Minibinder substitutions against bleomycin hydrolase

The target is bleomycin hydrolase from Cyanophyceae: MCEQKPVEVTKEAGDACFKKYPYLKESGEAGDSQVKIDKCYRDLGHYLRLINYCLVVGGTGPLDEWGIAGQREVYRSLNLPTGPYVAALEFTRDRGCAPRDMSAQALVEYKTYLDYVINSLS

The starting minibinder is: MSVREEGLRIALDIGAEEEPEAAASEEFRRAVRFLAERPDDEISMDEIKRKIRLLLEIAPPRTGQ

Folding the sequences together gives this model.
């Protein structure tokens, strides 16, 4: 049973990401590192909210309107690797945790939208 | 219950928890209900886009701030 608030899902995903990529939290440039850490959690929360709206709409429209297709280039222009974002989203998908209880059919669709984001960032 | 009805329930529940003032607004509730209840064979991509942008403005996703 995976009954979590969106902020808890986001925190678990980000924590898993930084456990896998601990060098992203190294303090050599503390201000810059913290900005990147904060953006990672912010973006994860944003993706999960958009995926929930995809469930409401019944399609990828929310992600497409937000501009998911161009997000890789945004990260590249900011010197942010996409691997950590992909790892965090894969962790969420693989745990089968959503921000609320859902039917099996809804969860399959939710994971499809997670895969859509993962593929867009990969 | 359909997947879109589940999505509506979840969006309202999360909204009430994370952004209770925004989620209590008629603007938020109408937008989410519009997206969930629109006829499948009626395509108004511009309206869907506007509602999504509205939802992002009045109830932005929570971050780890």
């Amino acid at each position: 049973m995976c009954e979590q608030k969106p902020v808890e899902v986001t925190k678990e995903a980000g924590d898993a990401c930084f456990k896998k990529y601990p060098y992203l939290k190294e303090s050599g440039e503390a201000g810059d590192s913290q900005v990147k850490i904060d953006k990672c959690y912010r973006d994860l929360g944003h993706y999960l909210r958009l995926i929930n709206y995809c469930l409401v709409v019944g399609g990828t429209g929310p992600l497409d309107e937000w501009g998911i297709a161009g997000q890789r280039e945004v990260y590249r222009s900011l010197n942010l690797p996409t691997g950590p974002y992909v790892a965090a989203l894969e962790f969420t998908r693989d745990r089968g945790c959503a921000p609320r209880d859902m039917s099996a059919q809804a969860l399959v669709e939710y994971k499809t939208y997670l895969d859509y984001v993962i593929n867009s960032l990969s | 219950m359909s997947v879109r009805e589940e999505g509506l329930r979840i969006a309202l529940d999360i909204g009430a928890e994370e952004e209770p003032e925004a989620a209590a607004s008629e603007e938020f509730r109408r937008a989410v209900r519009f997206l969930a209840e629109r006829p499948d064979d009626e395509i108004s991509m511009d309206e869907i886009k506007r509602k999504i942008r509205l939802l992002l403005e009045i109830a932005p996703p929570r971050t780890g701030q």

All structures and binding outcomes here are computed predictions, not measurements.

What do E17I and R53D do to the starting binder? They are predicted to diminish binding greatly. Binder Glu17 and Arg53 form salt bridges with target Arg100 and Glu65, respectively. The variant cannot be placed reliably, but removing one charge and reversing the other presumably costs both attractions. The start remains the incumbent, the best design so far.

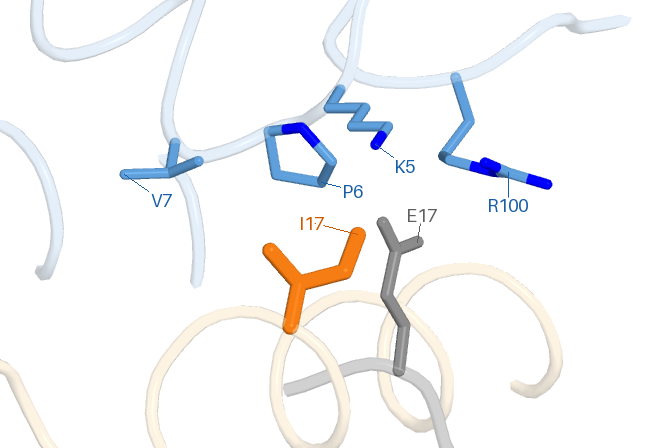
E17I is shown near target Lys5, Pro6 and Arg100, with the old side chain gray, the new one orange and target residues blue. Only one of the repeated predictions is pictured each time, with dashes for its possible hydrogen bonds; a bond that most other predictions lack is treated as absent in the text.

How does a design with A36K and P60I fare? It is computed to be highly unfavorable. Binder Ala36 only grazes target Val56, as binder Pro60 does target Arg49. These faint contacts explain little, and the variant's position is uncertain, though losing proline may loosen the binder's terminal loop.

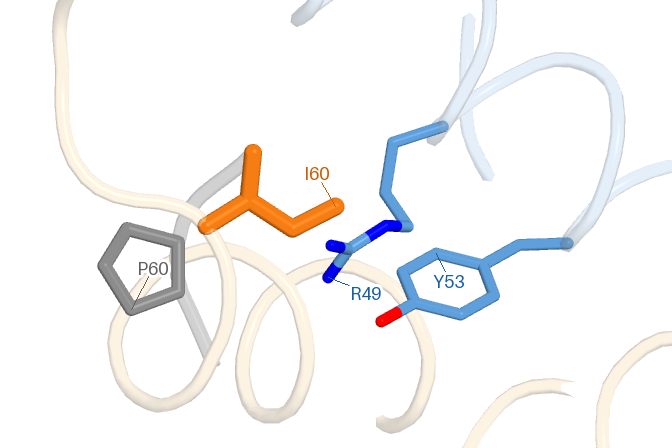
P60I is overlaid on the earlier pose beside target Arg49 and Tyr53.

What follows from I10S, V32Y and L55Y? The trio is predicted to destabilize the complex severely, leaving no dependable binding mode. Binder Ile10 rests against target Arg100 and Met102, Val32 skims target Val56, and Leu55 meets target Tyr53. Serine offers less nonpolar surface, while the tyrosines may be too bulky.

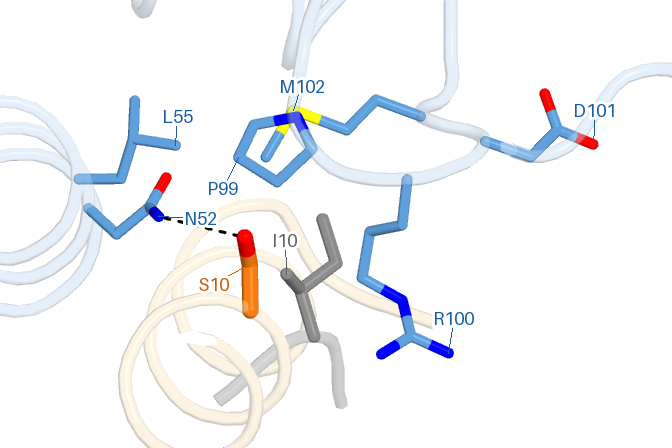
I10S is shown with target Asn52, Pro99, Arg100 and Met102.

What happens with I14L and G64F? They are predicted to boost binding, and this design becomes the incumbent. In the binder's first helix, Leu14 keeps target Pro6 and exchanges target Arg100 for Val7, Leu48 and Arg49. In its terminal loop, where glycine has no lasting partner, Phe64 reaches target His46, Tyr47, Gly67 and Gln71. The binder shifts and its Glu17 loses its salt bridge, so added packing from either substitution or both probably outweighs that loss.

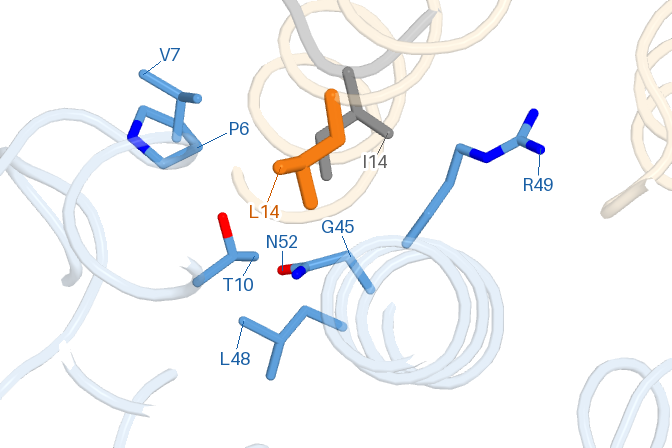
I14L is shown near target Pro6, Val7, Leu48 and Arg49, with the old binder overlaid on the new pose.

What if this incumbent takes I10L and F64G? Binding is predicted to diminish sharply. Binder Leu10 retains target Asn52, Pro99 and Met102 but loses Pro6, while Gly64 gives up all the ring's packing. The hydrogen bond from binder Glu18 to target His46 also disappears. The missing ring is a plausible cause, although its effect is not isolated.

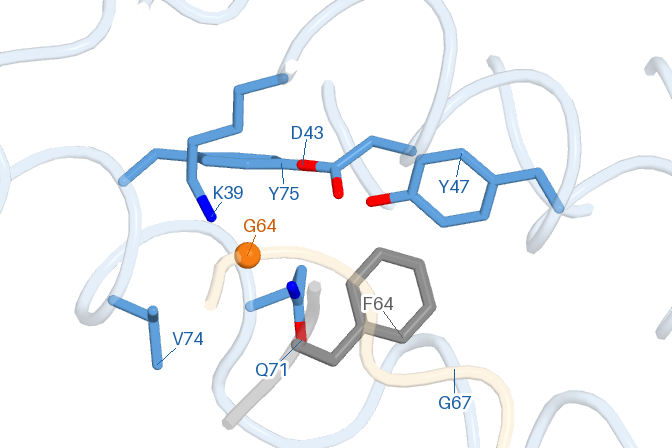
F64G is shown with target Asp43, Tyr47, Gly67 and Gln71.

How do E6F and F64A compare with the incumbent? They are computed to be far less favorable. Binder Glu6 hydrogen bonds to the backbone and side chain of target Ser103. Phenylalanine's ring cannot do so, and lies against target Asp101 and Met102 instead. Binder Ala64, apparently too short, makes no persistent contact.

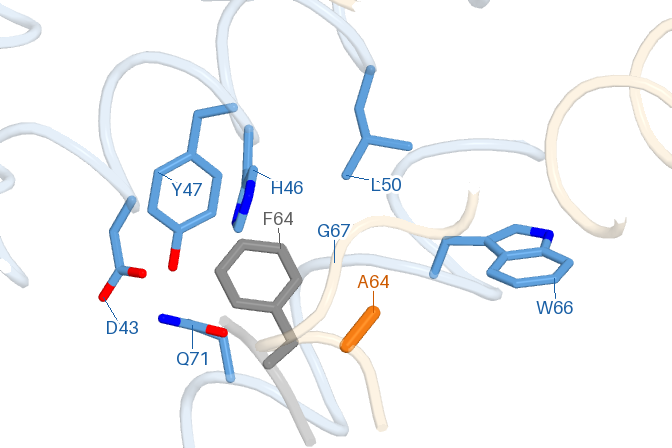
F64A is shown with target His46, Tyr47, Gly67 and Gln71.

What is the effect of I48L and I52V? The pair is predicted to stabilize the complex and is carried forward. Both sit in the binder's fourth helix: Leu48 adds target Val57 to Val56, and Val52 keeps target Tyr53, Val56 and Val57. Binder Pro60 and Thr63 gain backbone hydrogen bonds to target Arg49 and Lys39, respectively, perhaps because the reshaped helix surface lets the loop settle.

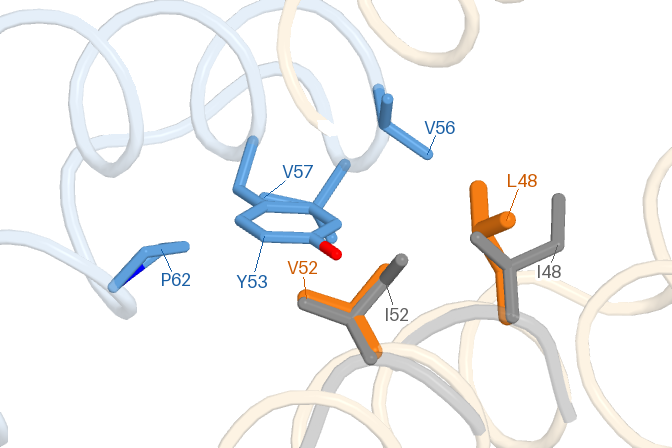
I52V and I48L are shown against target Tyr53, Val56, Val57 and Pro62.

Where do I10V and F28L lead? They are predicted to diminish binding steeply. Binder Val10 keeps isoleucine's partners, target Pro6, Asn52 and Pro99, and binder position 28 loses only a glancing touch on target Tyr53. Those changes hardly explain the result. Altered packing within the binder might, since its Leu8 also leaves target Val56 and its Thr63 loses the bond to target Lys39.

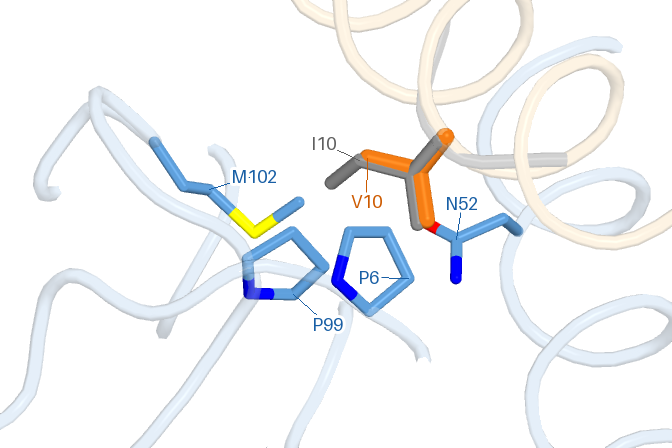
I10V is shown with target Pro6, Asn52, Pro99 and Met102.

What comes of G15E with E57K? This design is computed to be strongly unfavorable. Where binder Gly15 only brushes target Arg49, glutamate gains a salt bridge to it and a hydrogen bond to target Tyr53. However, binder Glu18 loses packing with that arginine, binder Pro60 loses its bond to it, and Lys57 largely withdraws from target Trp66. The new interactions may displace more useful ones.

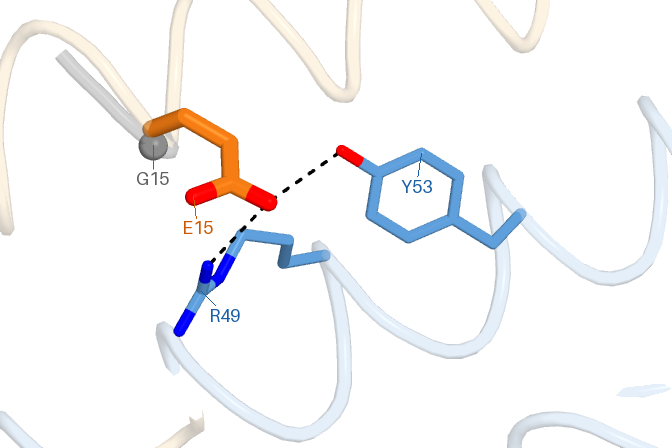
G15E is shown beside target Arg49 and Tyr53.

How does the complex respond to A11E, L48A and E57D? It is predicted to be greatly destabilized, and no reliable arrangement emerges. Binder Ala11 sits against target Asn52 and Tyr53, where glutamate may not fit. Shortening binder Leu48 and Glu57 could also weaken their contacts with target Val56, Val57 and Trp66.

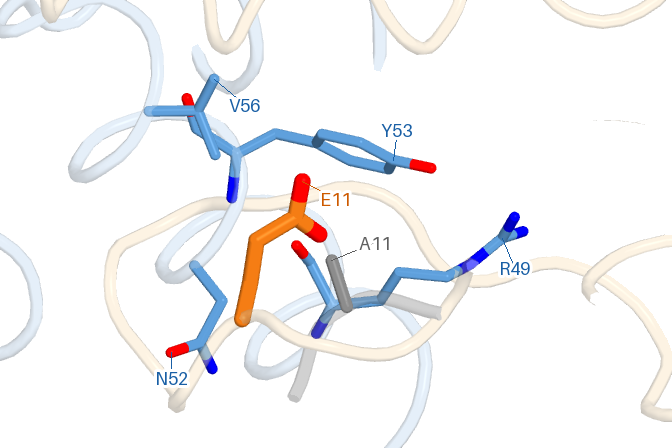
A11E is overlaid on the earlier pose near target Asn52, Tyr53 and Val56.

What about V3Y, E6N and I10Y? Together they are predicted to diminish binding drastically, with the binder's placement unresolved. Binder Val3 nestles against target Leu55, Gln105 and Ala106, and Ile10 against target Pro6, Asn52 and Pro99. Tyrosines could crowd both sites, and asparagine may fall short of target Ser103.

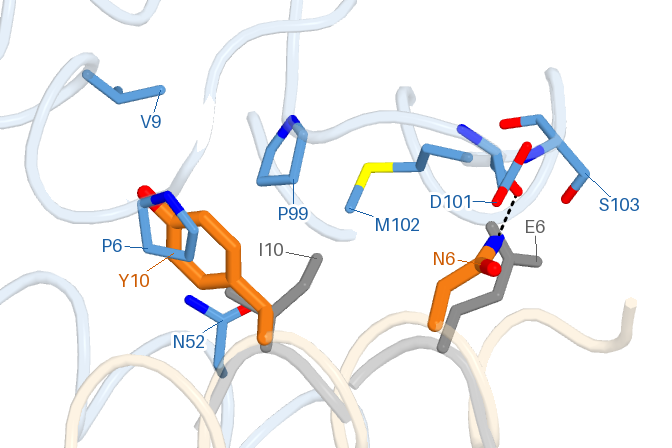
I10Y and E6N are shown with target Pro6, Asn52, Pro99 and Ser103.

What results from L14I, V52I and T63F? The combination is computed to be very unfavorable and yields no trustworthy geometry. Besides restoring the starting isoleucines, it removes the hydroxyl of binder Thr63, a residue that hydrogen bonds to target Asp43 and His46. Phenylalanine may suit this polar spot poorly, but any of the substitutions could contribute.

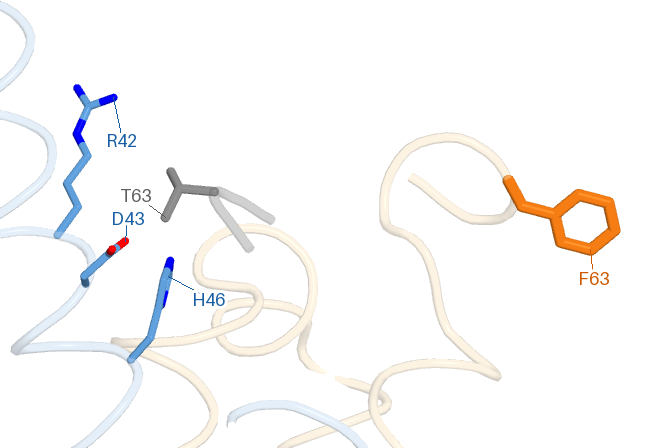
T63F is overlaid on the earlier pose beside target Arg42, Asp43 and His46.

How do V52L and F64H affect binding? They are predicted to diminish it substantially. Binder Leu52 trades target Val56 for Pro62. Binder Phe64 spans target Asp43, His46, Tyr47, Leu50, Gly67 and Gln71, whereas histidine touches only target Val74, suggesting that a smaller, more polar ring does not hold the same site.

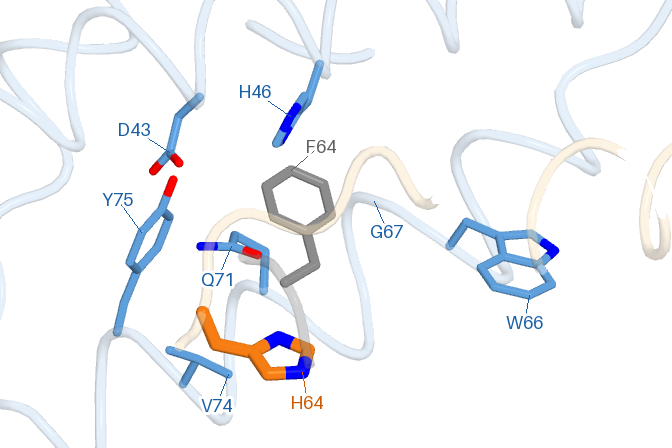
F64H is shown with target His46, Gly67, Gln71 and Val74.

What do D13E, E17A and E18L bring? They are predicted to destabilize the complex markedly. In the incumbent, binder Asp13 and Glu17 touch target Pro6 and Val7, while Glu18 hydrogen bonds to target His46 and forms a salt bridge with target Arg49. The variant sits differently, with none of these positions steadily engaged, so this acidic stretch may help orient the binder.

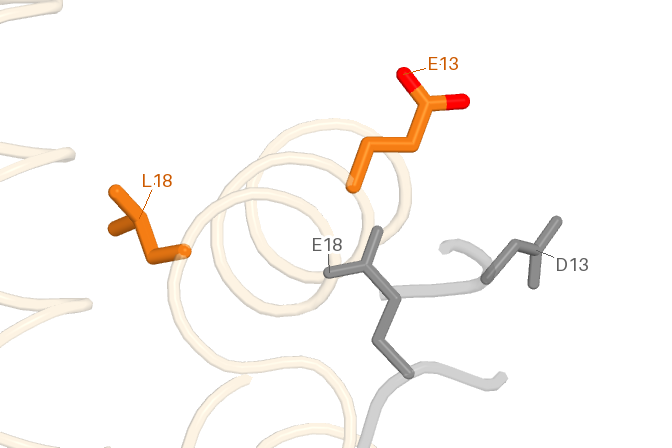
E18L and D13E are shown with the old binder overlaid on the new pose and no target residue near enough to draw.

How does a design carrying E6Q, L48I and R53E perform? It is computed to be favorable and becomes the incumbent. Binder Gln6 preserves the hydrogen bonds to target Ser103, and Ile48 keeps target Val56 and Val57. Binder Glu53 replaces a salt bridge to target Glu65 with a nearby like charge, ordinarily a penalty. The contacts do not explain the gain, but they indicate that this bridge is dispensable here.

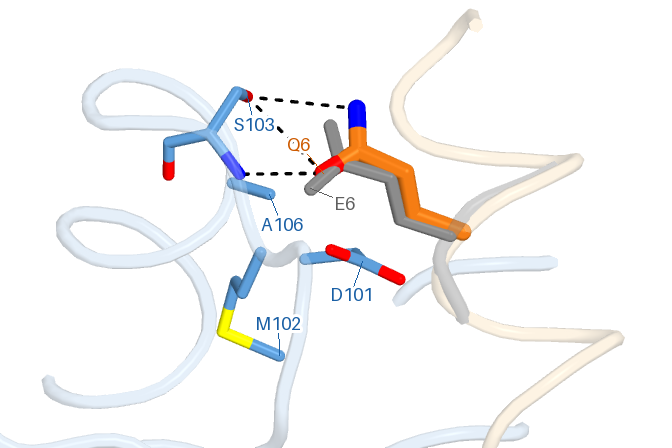
E6Q is shown with target Asp101, Met102, Ser103 and Ala106.

What happens when V3W and L56Y are added? Binding is predicted to diminish greatly. Binder Trp3 loses target Leu55 while gaining Glu109. Binder Leu56 contacts target Leu50, Tyr53, Pro62 and Trp66, of which tyrosine keeps only Trp66. Binder Gln6 also loses a hydrogen bond to target Ser103, so the larger rings may unseat their surroundings.

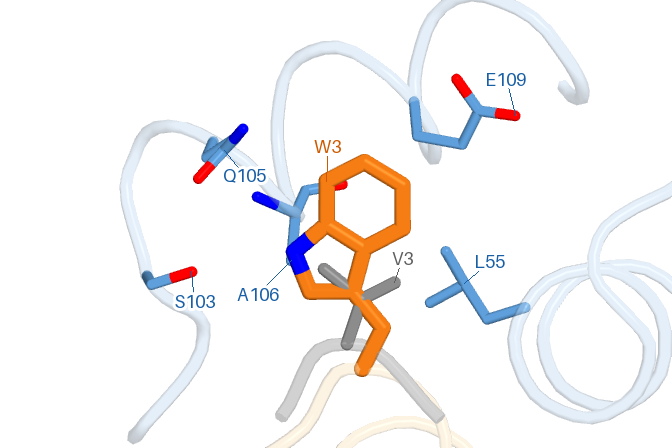
V3W is shown with target Leu55, Gln105, Ala106 and Glu109.

What is the outcome of I10L, I48F and F64L? They are computed to be highly unfavorable, with no credible docking. The new side chains are still hydrophobic, which suggests that shape matters too. Binder Phe48 may crowd target Val56 and Val57, Leu10 branches differently from isoleucine, and Leu64 lacks the flat ring that meets target His46 and Tyr47.

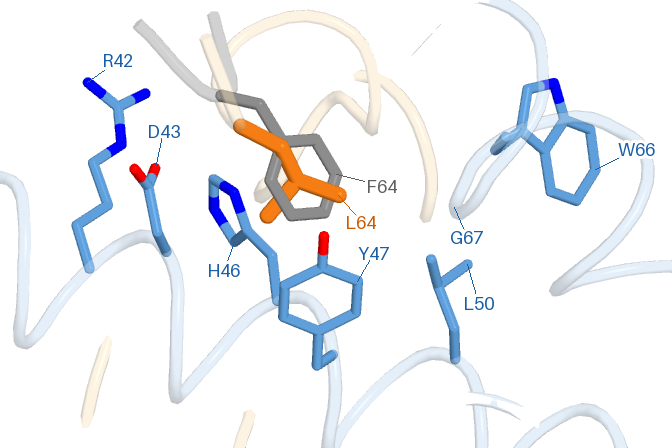
F64L is shown with target Asp43, His46, Tyr47 and Leu50.

How does V3Q fare alongside F64H? The pair is predicted to destabilize the complex severely, and the new contacts cannot be assigned with confidence. Both substitutions add polarity where the binder packs nonpolar side chains, Val3 by target Leu55 and Phe64 by target Tyr47 and Leu50. Burying polar groups there may be costly.

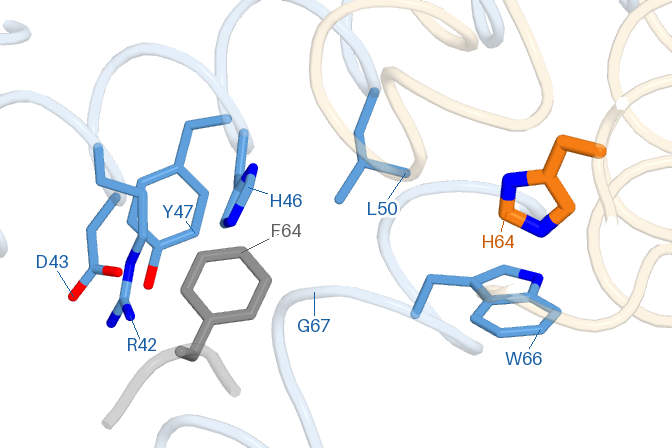
F64H is overlaid on the earlier pose near target His46, Tyr47 and Leu50.

What do G15Y and E53W do? They are predicted to diminish binding sharply. Binder Tyr15 leans on target Arg49, and Trp53 replaces the like-charge pairing with a hydrogen bond to target Glu65 and packing on target Gly61, Pro62, Glu65 and Trp66. Yet binder Ala11 loses target Asn52, and binder Glu18 loses target His46. As with glutamate, a large side chain at position 15 may disturb its neighbors.

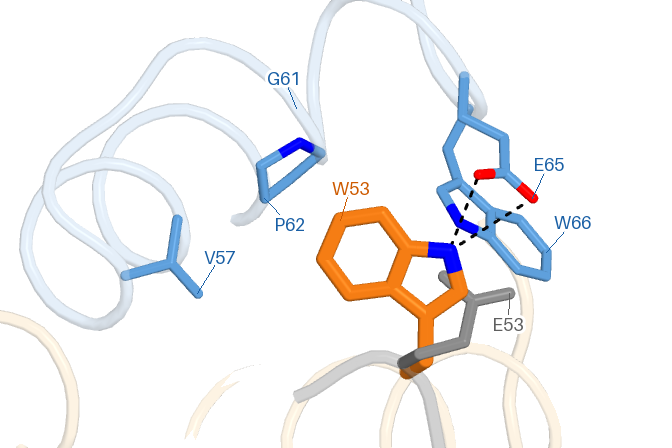
E53W is shown with target Gly61, Pro62, Glu65 and Trp66.

The best design overall carries E6Q, I14L, I52V, R53E and G64F, and is predicted, with a confidently modelled interface, to bind far better than the start: MSVREQGLRIALDLGAEEEPEAAASEEFRRAVRFLAERPDDEISMDEIKRKVELLLEIAPPRTFQ

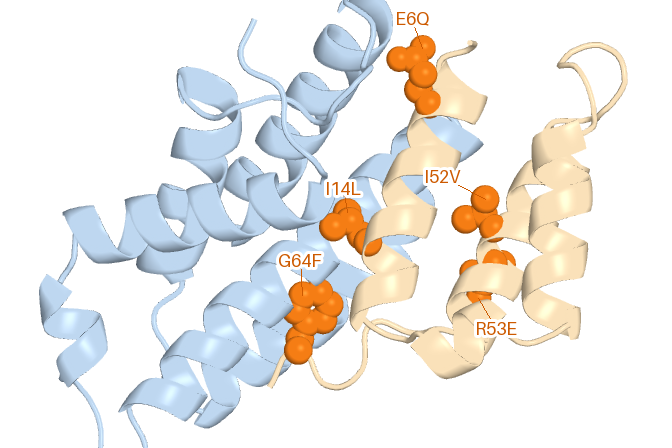
The final complex is shown with the target pale blue, the binder pale orange and side chains that differ from the start as orange spheres.

Against this target, the predictions favor closely fitted packing from the binder's first and fourth helices and its terminal loop. Because substitutions always come in groups, preferences at individual positions are inferences. In the first helix, the favored design uses nonpolar Val3, Ile10 and Leu14, with small Ala11 and Gly15. Position 6 supplies a side chain able to hydrogen bond with target Ser103, and Glu18 pairs with target His46 and Arg49.

In the fourth helix, aliphatic residues at 48, 52, 55 and 56 cover the target patch around Tyr53, Val56, Val57 and Trp66, with valine favored at 52. Binder position 53 need not be positive. In the loop, the predictions favor keeping Pro60, Thr63 and the backbone bonds to target Arg49 and His46, with Phe64 lying against target His46, Tyr47 and Leu50. They disfavor designs that put large rings at binder positions 3, 10, 48, 55 or 56, enlarge 11 or 15, strip the acids from 17 and 18, or make 64 smaller or more polar.